Researcher: The target is a bacterial Wzt C-terminal domain-containing protein: MDIQIAALCDAATDSHGKLNILGTFDTINAGQLPAVHPQCSIALRLVFNKMEEGHKELKLTFVDEDGKLVMPSIDIPVDVQVPDDTSFISRNFIINIQQLRFERAGHFGIDIALAGHHVGSIPLLVRHTAAAQPPQDA

The starting nanobody is: EVQLVESGGGLVQAGGSLRLFCAASGFTISDYDMAWLRQAPGKRREWVALILKDGVTFYADSVKDRFTISRDNAKNTVSLQMNSLKPEDTAIYFCARDDEDGRALWGQGTQVTVSS

Backbone model:
């Protein structure tokens, strides 16, 4: 299994197997804490081969800079079927987040596990500034 | 005794709405992250929505902009507003309390059936 795409973004959609991503980011600049980010998404595109057919579980885990869980894990069942006329299949996963709240600045991450094995992570930096900074390129 | 009881399920036409309720007893919901899950016939239980103690909400893409999870700490309840229902939303819906040690407490579920 390969991770083709793993990102935080402003929005994502799946159009008939095509993953559309608007505004990927890895940093939130906050003028005050607690900071609330009204809306964002996690967008994933995973590629499976024929040897990986079957039932699997995708687990997303939010962790702080010490590796401590900041929320319950999100478990997504995945049924992988690879058609006979291809050597691989791609699957899109979108998790929509509202009112994302940070009590403290720091380094956070979203750990990605498939069938109990860590396969990747998405970094997120939350910075506290004395004044609001202009938005960085999303 | 610690308990979750779901209600508000029923039969509804496609495009319709339902509001599910989850009443908690034996504990205070404001101390916990709470979730809704569902299980369609012949499928595994899947996550639908999550609300954290601090009010952060998470939604599966299949329900984004149609479903809203909320809590009423004064009534010790969690609710799921389901709008623009589709036949694929047909499932048994479960309320769950997520424990910090990875366990979940959940109720018996309530049936939602969406006719085409």
């Amino acid at each position: 299994m390969d991770i083709q795409i793993a990102a935080l973004c402003d929005a994502a959609t799946d159009s008939h197997g095509k993953l559309n991503i608007l505004g990927t980011f890895d940093t939130i600049n906050a003028g005050q804490l607690p900071a609330v980010h009204p809306q964002c998404s996690i967008a994933l595109r995973l590629v499976f081969n024929k040897m990986e057919e079957g039932h699997k579980e995708l687990k997303l885990t939010f962790v702080d800079e010490d590796g401590k869980l900041v929320m319950p894990s999100i478990d997504i069942p995945v049924d992988v079927q690879v058609p006979d006329d291809t050597s691989f299949i791609s699957r899109n996963f979108i998790i929509n987040i509202q009112q994302l709240r940070f009590e403290r600045a720091g380094h956070f991450g979203i750990d990605i596990a498939l069938a109990g094995h860590h396969v990747g992570s998405i970094p997120l930096l939350v910075r506290h500034t004395a004044a609001a900074q202009p938005p960085q390129d999303a | 005794e610690v308990q979750l009881v779901e209600s508000g399920g029923g039969l509804v036409q496609a495009g319709g709405s339902l509001r599910l309720f989850c009443a908690a007893s034996g504990f205070t919901i404001s101390d916990y992250d709470m979730a809704w899950l569902r299980q369609a016939p012949g499928k595994r239980r899947e996550w639908v929505a999550l609300i954290l103690k601090d009010g952060v909400t998470f939604y599966a893409d299949s329900v984004k902009d149609r479903f809203t999870i909320s809590r009423d700490n004064a009534k010790n309840t969690v609710s799921l507003q389901m709008n623009s229902l589709k036949p694929e939303d047909t499932a048994i819906y479960f309320c769950a309390r997520d424990d910090e040690d990875g366990r979940a407490l959940w109720g018996q579920g309530t049936q939602v059936t969406v006719s085409s």

Where is the site?

Modeller: It covers target strands and loops, mainly Leu69 to Asp79 and Ile94 to Arg101. Structures and changes in binding are all computed, not measured, and the starting nanobody has no reliable pose. Numbering is sequential along each chain, not an antibody scheme.

Researcher: Does mutating the nanobody's phenylalanine 58 to glutamate, in CDR2, make a better binder?

Modeller: No, a worse one is predicted. Neither version docks convincingly, so contacts cannot explain it.

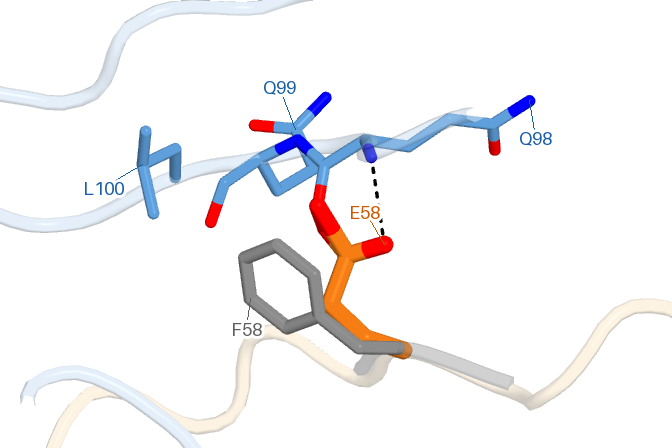
Phenylalanine 58 to glutamate near target Gln98, Gln99 and Leu100, with the old side chain overlaid in gray, the new in orange and the target in blue. These views use one predicted model apiece and draw its polar contacts as dashes; the discussion ignores those that don't recur across predictions.

Researcher: Does leucine 52 to phenylalanine, with phenylalanine 58 to histidine, leave binding unchanged?

Modeller: No, predicted binding goes down. There is still no dependable pose for interpreting these CDR2 mutations.

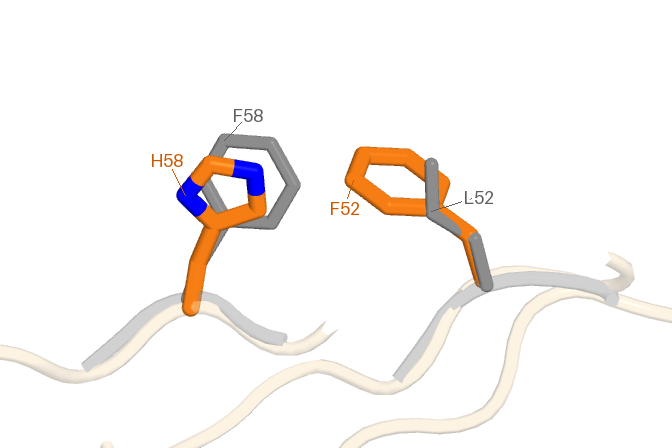
Leucine 52 to phenylalanine and phenylalanine 58 to histidine, with no target residue close enough to draw.

Researcher: What is your verdict on threonine 57 to leucine?

Modeller: A large predicted help, and it becomes the incumbent. A credible pose appears, with Leu57 in CDR2 packing against target Gln98 and sharing a backbone hydrogen bond with it. That suggests strand-like pairing, though not why leucine favors it.

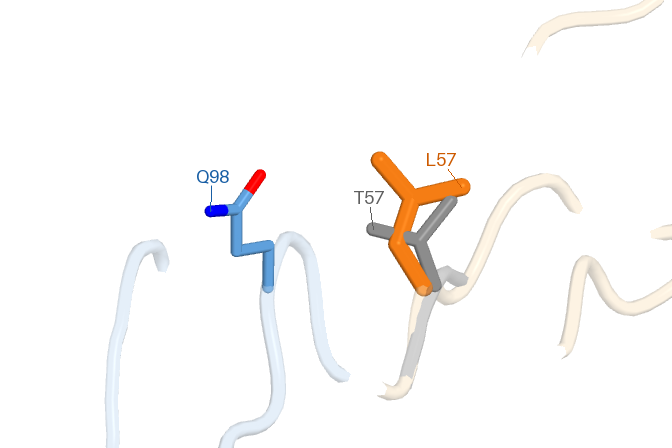
Threonine 57 to leucine beside target Gln98.

Researcher: Do phenylalanine 58 to glutamate, tyrosine 59 to histidine and aspartate 98 to methionine improve on that?

Modeller: No, the prediction is far worse, and the pose becomes uncertain. In the incumbent, Phe58 lies against target Met71, Ile74 and Ile97, Tyr59 pairs backbones with target Asn96, and CDR3's Asp98 touches target Pro72. Glutamate probably suits that greasy patch poorly, but this trial cannot assign blame.

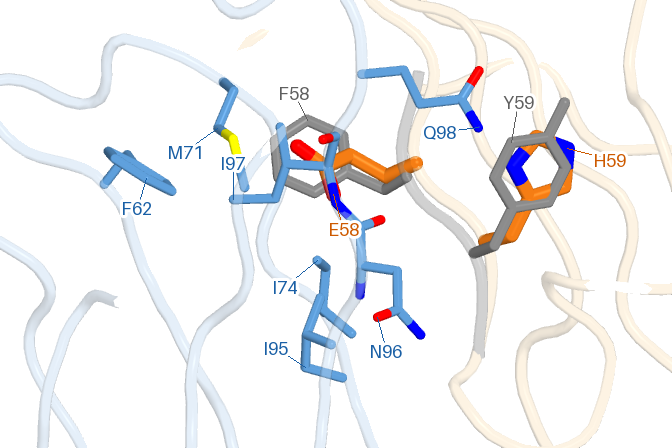
Phenylalanine 58 to glutamate and tyrosine 59 to histidine, overlaid on the earlier pose near target Met71, Ile74, Asn96 and Ile97.

Researcher: Does valine 56 to threonine, with glycine 102 to aspartate, leave binding unchanged?

Modeller: No, predicted binding goes up, and both are carried forward. Val56 packs against target Gln99, Leu100 and Arg101. Threonine, similarly shaped but bearing a hydroxyl, still packs on the first two and hydrogen-bonds to the backbone of Gln99 and Arg101. Those bonds may outweigh contacts lost by binder Leu52 and Lys64. Position 102 in CDR3 has no stable contact either way, though its contribution is not isolated.

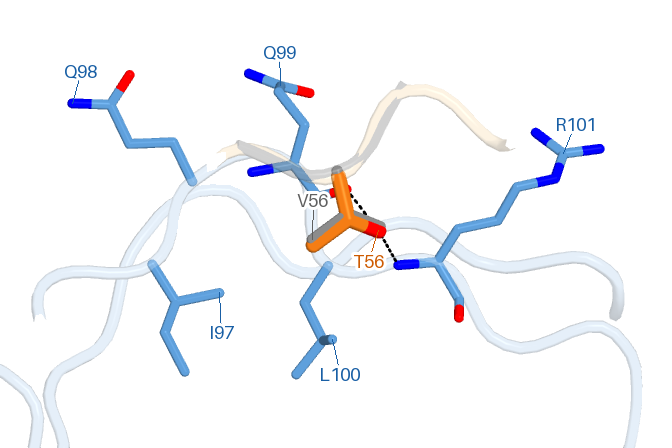
Valine 56 to threonine beside target Gln99, Leu100 and Arg101.

Researcher: Aspartate 33 to glutamate, tyrosine 59 to arginine and aspartate 98 to glutamate: help or hindrance?

Modeller: A large predicted hindrance. Glu33 in CDR1 and Glu98 still touch target Pro72. Arg59 keeps the backbone bond to target Asn96 but loses tyrosine's packing on target Gln98, which alone hardly explains the drop.

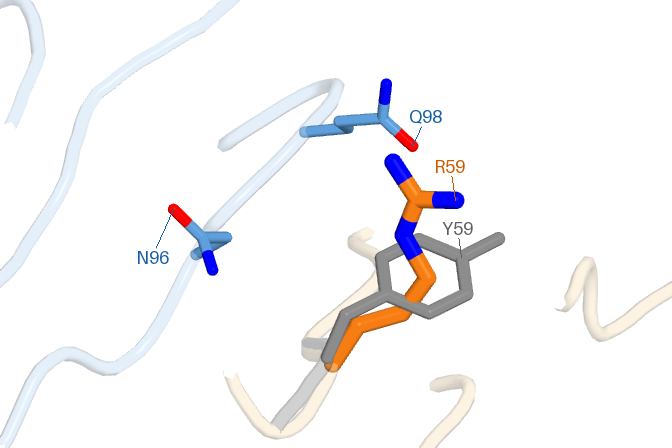
Tyrosine 59 to arginine beside target Asn96 and Gln98.

Researcher: Does leucine 57 to tyrosine make a better binder?

Modeller: No, a worse one in the model. Tyrosine keeps leucine's contacts and reaches target Gln99, while framework Arg44 gains a bond to target Val78's backbone. The added contacts leave the decline unexplained.

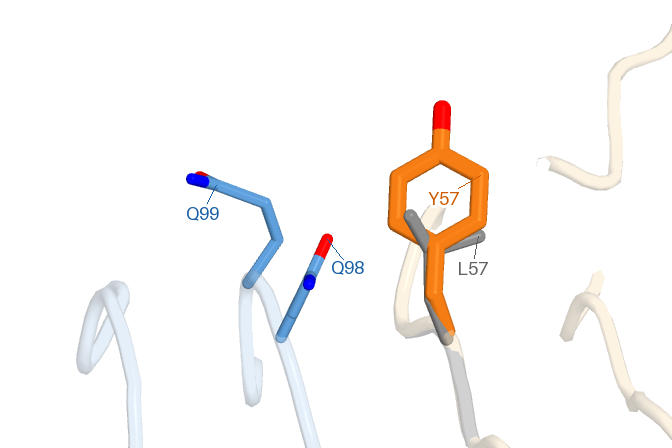
Leucine 57 to tyrosine beside target Gln98 and Gln99.

Researcher: Is binding unchanged by leucine 57 to phenylalanine with tyrosine 59 to histidine?

Modeller: No, predicted binding falls sharply, with no trustworthy pose. Both positions normally pair with the target backbone. His59 also features in the earlier loss of pose, making it a suspect, but never appears alone.

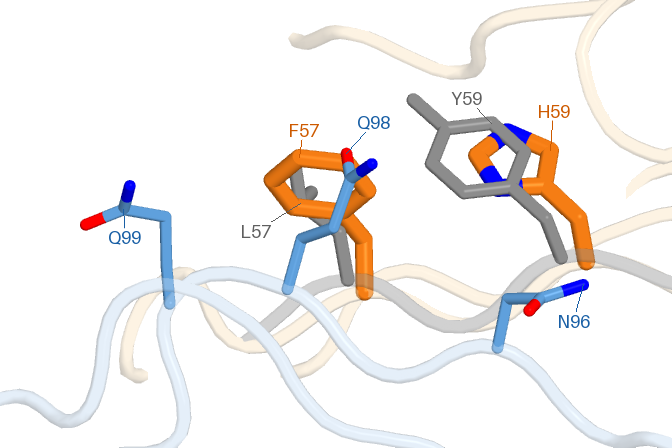
Leucine 57 to phenylalanine and tyrosine 59 to histidine near target Asn96, Gln98 and Gln99.

Researcher: Your verdict on aspartate 33 to valine with tyrosine 59 to phenylalanine?

Modeller: A predicted hindrance. Both keep their contacts, with target Pro72 and with target Asn96 and Gln98 respectively. Binder Leu50 gains target Ile74 while binder Arg44 loses target Pro77, so no clear cause emerges.

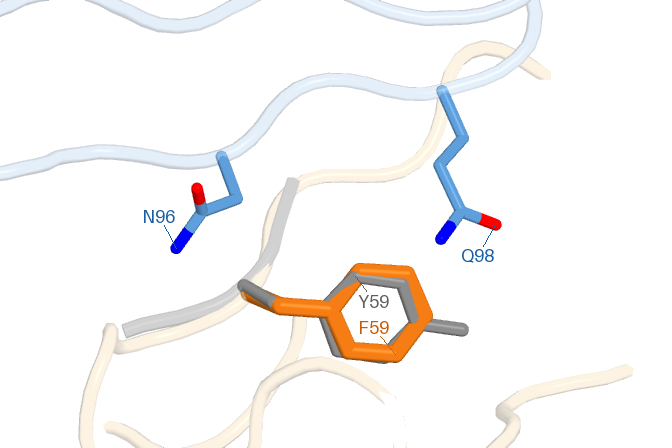
Tyrosine 59 to phenylalanine beside target Asn96 and Gln98.

Researcher: Do phenylalanine 58 to isoleucine and tyrosine 59 to arginine make a better binder?

Modeller: No, a worse one is expected. Ile58 retains target Met71 and Ile97 but loses Ile74. Arg59 keeps its backbone bond and trades packing on target Gln98 for a hydrogen bond. Either mutation could be responsible.

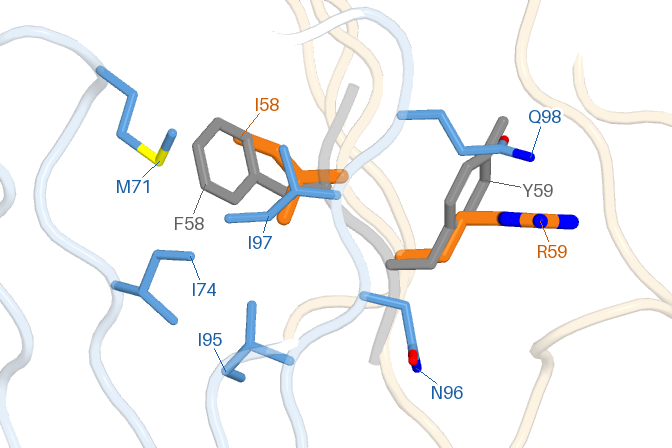
Phenylalanine 58 to isoleucine and tyrosine 59 to arginine near target Met71, Ile74, Ile97 and Gln98.

Researcher: Does glycine 55 to serine, with phenylalanine 58 to tryptophan, leave binding unchanged?

Modeller: No, computed binding goes down. Position 55 in CDR2 only grazes the target either way. Trp58 keeps phenylalanine's partners and adds target Ile42, Phe62 and Ile95, yet the pair does not benefit.

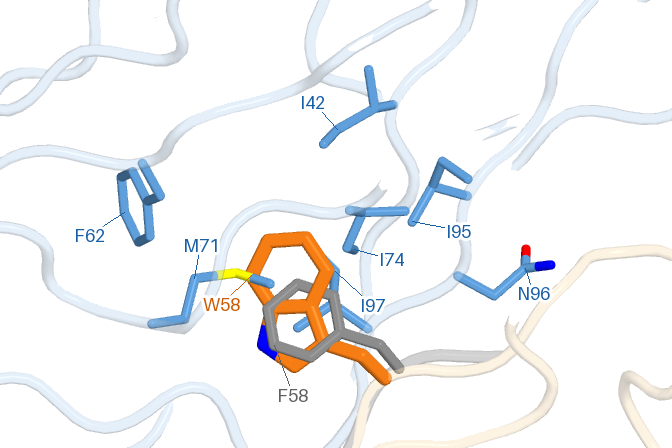
Phenylalanine 58 to tryptophan among target Ile42, Phe62, Met71, Ile74, Ile95 and Ile97.

Researcher: Aspartate 54 to valine with phenylalanine 58 to tryptophan: help or hindrance?

Modeller: A predicted hindrance. Val54 in CDR2 touches target Arg101 as aspartate does, without the complementary charge. Trp58 makes the same broad contacts. Its presence in both declines suggests excess bulk, though it is never isolated.

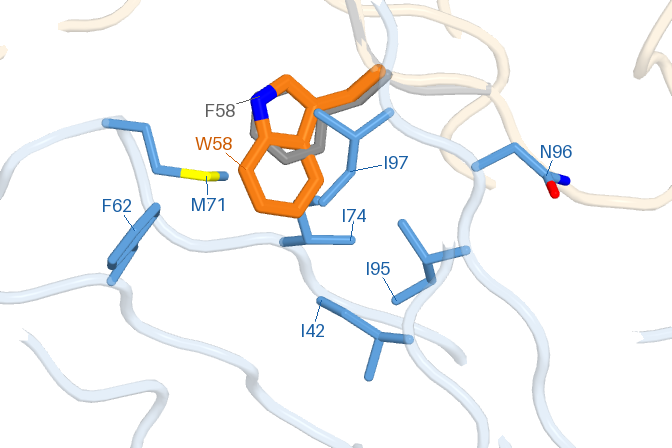
Phenylalanine 58 to tryptophan near target Phe62, Met71, Ile74 and Ile97.

Researcher: Do aspartate 33 to proline, glutamate 100 to aspartate and arginine 103 to asparagine make a better binder?

Modeller: No, the prediction is about the same, so the incumbent stays. Pro33 still rests on target Pro72, suggesting that contact needs no charge. The two CDR3 positions make no lasting contact before or after.

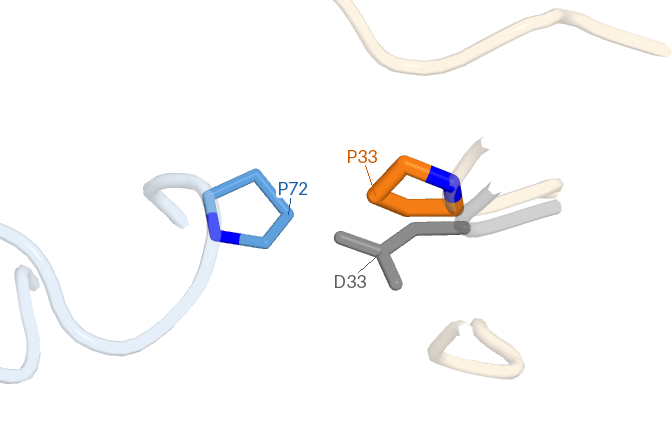
Aspartate 33 to proline beside target Pro72.

Researcher: Is binding unchanged by aspartate 54 to tyrosine, phenylalanine 58 to leucine and aspartate 98 to tyrosine?

Modeller: No, predicted binding rises greatly, and all three join the incumbent. The tyrosines keep the aspartates' partners, target Arg101 and Pro72 respectively, and aromatic rings can stack well against arginine and proline. Leu58 holds target Met71 and Ile97 but releases Ile74. Binder Asp102 now touches target Leu69 and bonds to Ser73's backbone, and binder Arg44 bonds to target Val78's backbone, while Leu57 loses its packing. The credit belongs to the set.

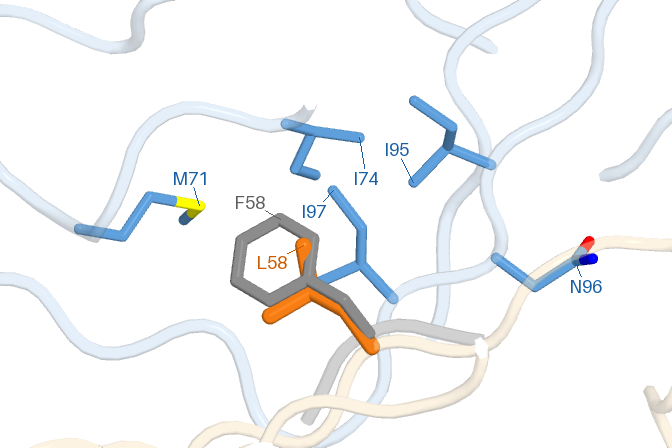
Phenylalanine 58 to leucine near target Met71, Ile74 and Ile97.

Researcher: Your verdict on leucine 57 to phenylalanine alone?

Modeller: Neither help nor hindrance in the model, so leucine stays. The backbone bond persists, the ring adds packing on target Gln98 and Gln99, and binder Asp102 packs on target Ser73. Extra contact again brings no predicted gain.

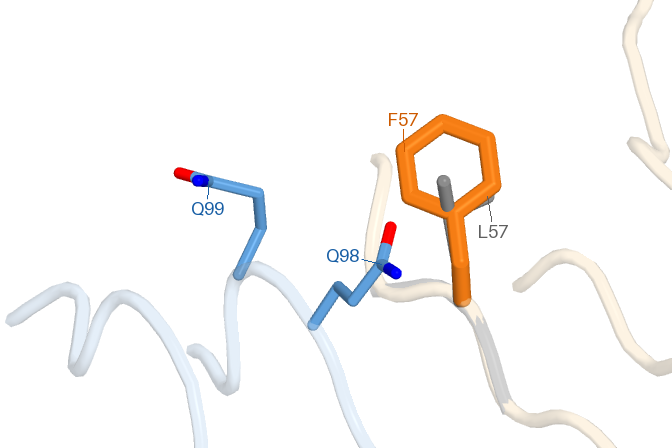
Leucine 57 to phenylalanine beside target Gln98 and Gln99.

Researcher: Does tyrosine 59 to threonine make a better binder?

Modeller: No, it is predicted to be much the same, and tyrosine stays. Threonine loses the packing on target Gln98 but keeps the backbone pairing with target Asn96 and adds another bond to it. The ring seems dispensable here.

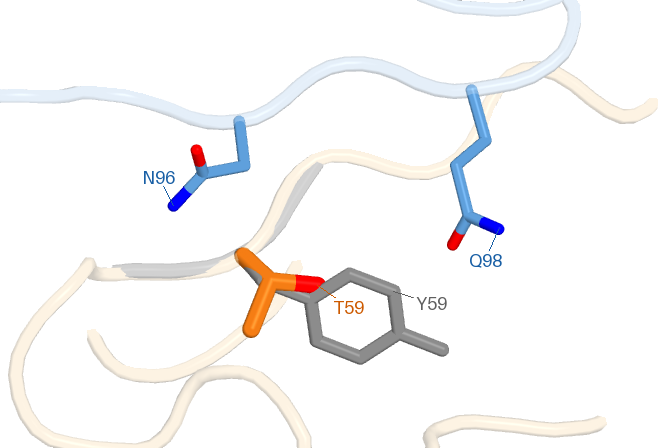
Tyrosine 59 to threonine beside target Asn96 and Gln98.

Researcher: Do tyrosine 54 to phenylalanine, tyrosine 59 to proline and aspartate 102 to glutamate leave binding unchanged?

Modeller: No, predicted binding drops steeply, and no reliable pose remains. Proline lacks a backbone amide hydrogen, so it may break the pairing with target Asn96. But Phe54 also removes a hydroxyl near target Arg101, and Glu102 lengthens a side chain beside target Leu69 and Ser73.

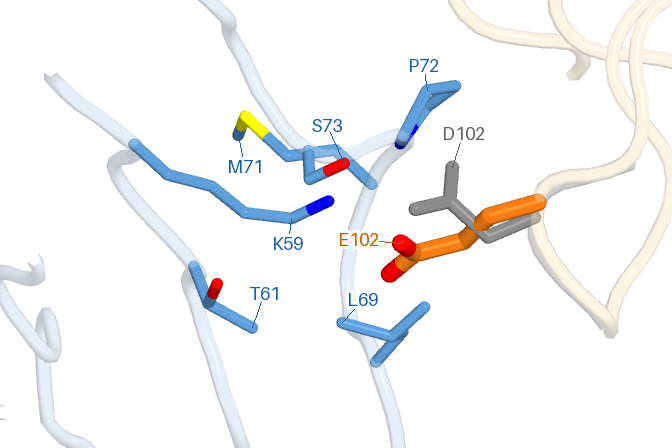
Aspartate 102 to glutamate, overlaid on the earlier pose near target Leu69 and Ser73.

Researcher: Which design is best overall?

Modeller: The incumbent with Tyr54, Thr56, Leu57, Leu58, Tyr98 and Asp102, predicted to bind far better than the start, with a confident interface: EVQLVESGGGLVQAGGSLRLFCAASGFTISDYDMAWLRQAPGKRREWVALILKYGTLLYADSVKDRFTISRDNAKNTVSLQMNSLKPEDTAIYFCARYDEDDRALWGQGTQVTVSS

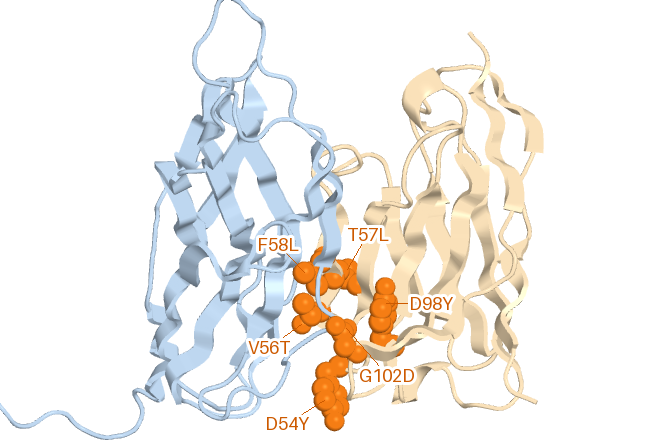
The final complex, with the target pale blue, the binder pale orange and side chains differing from the start as orange spheres.

Researcher: What does this target want from a binder?

Modeller: The predictions favor a CDR2 whose positions 57 and 59 pair backbones with target Gln98 and Asn96, with leucine or phenylalanine at 57 and tyrosine or threonine at 59. Within combinations, they favor a small hydrogen-bonding residue at 56, a moderate hydrophobe at 58 against target Met71 and Ile97, tyrosines at 54 and 98 against target Arg101 and Pro72, and aspartate at 102 by target Ser73. The framework contributes too: Trp47 packs on target Ile74 and Ile95, and Arg44 forms a salt bridge with target Asp79.

They disfavor tyrosine at 57 and glutamate at 58. Less certainly, since these only appear alongside other mutations, they disfavor histidine or tryptophan at 58 and histidine, arginine or proline at 59.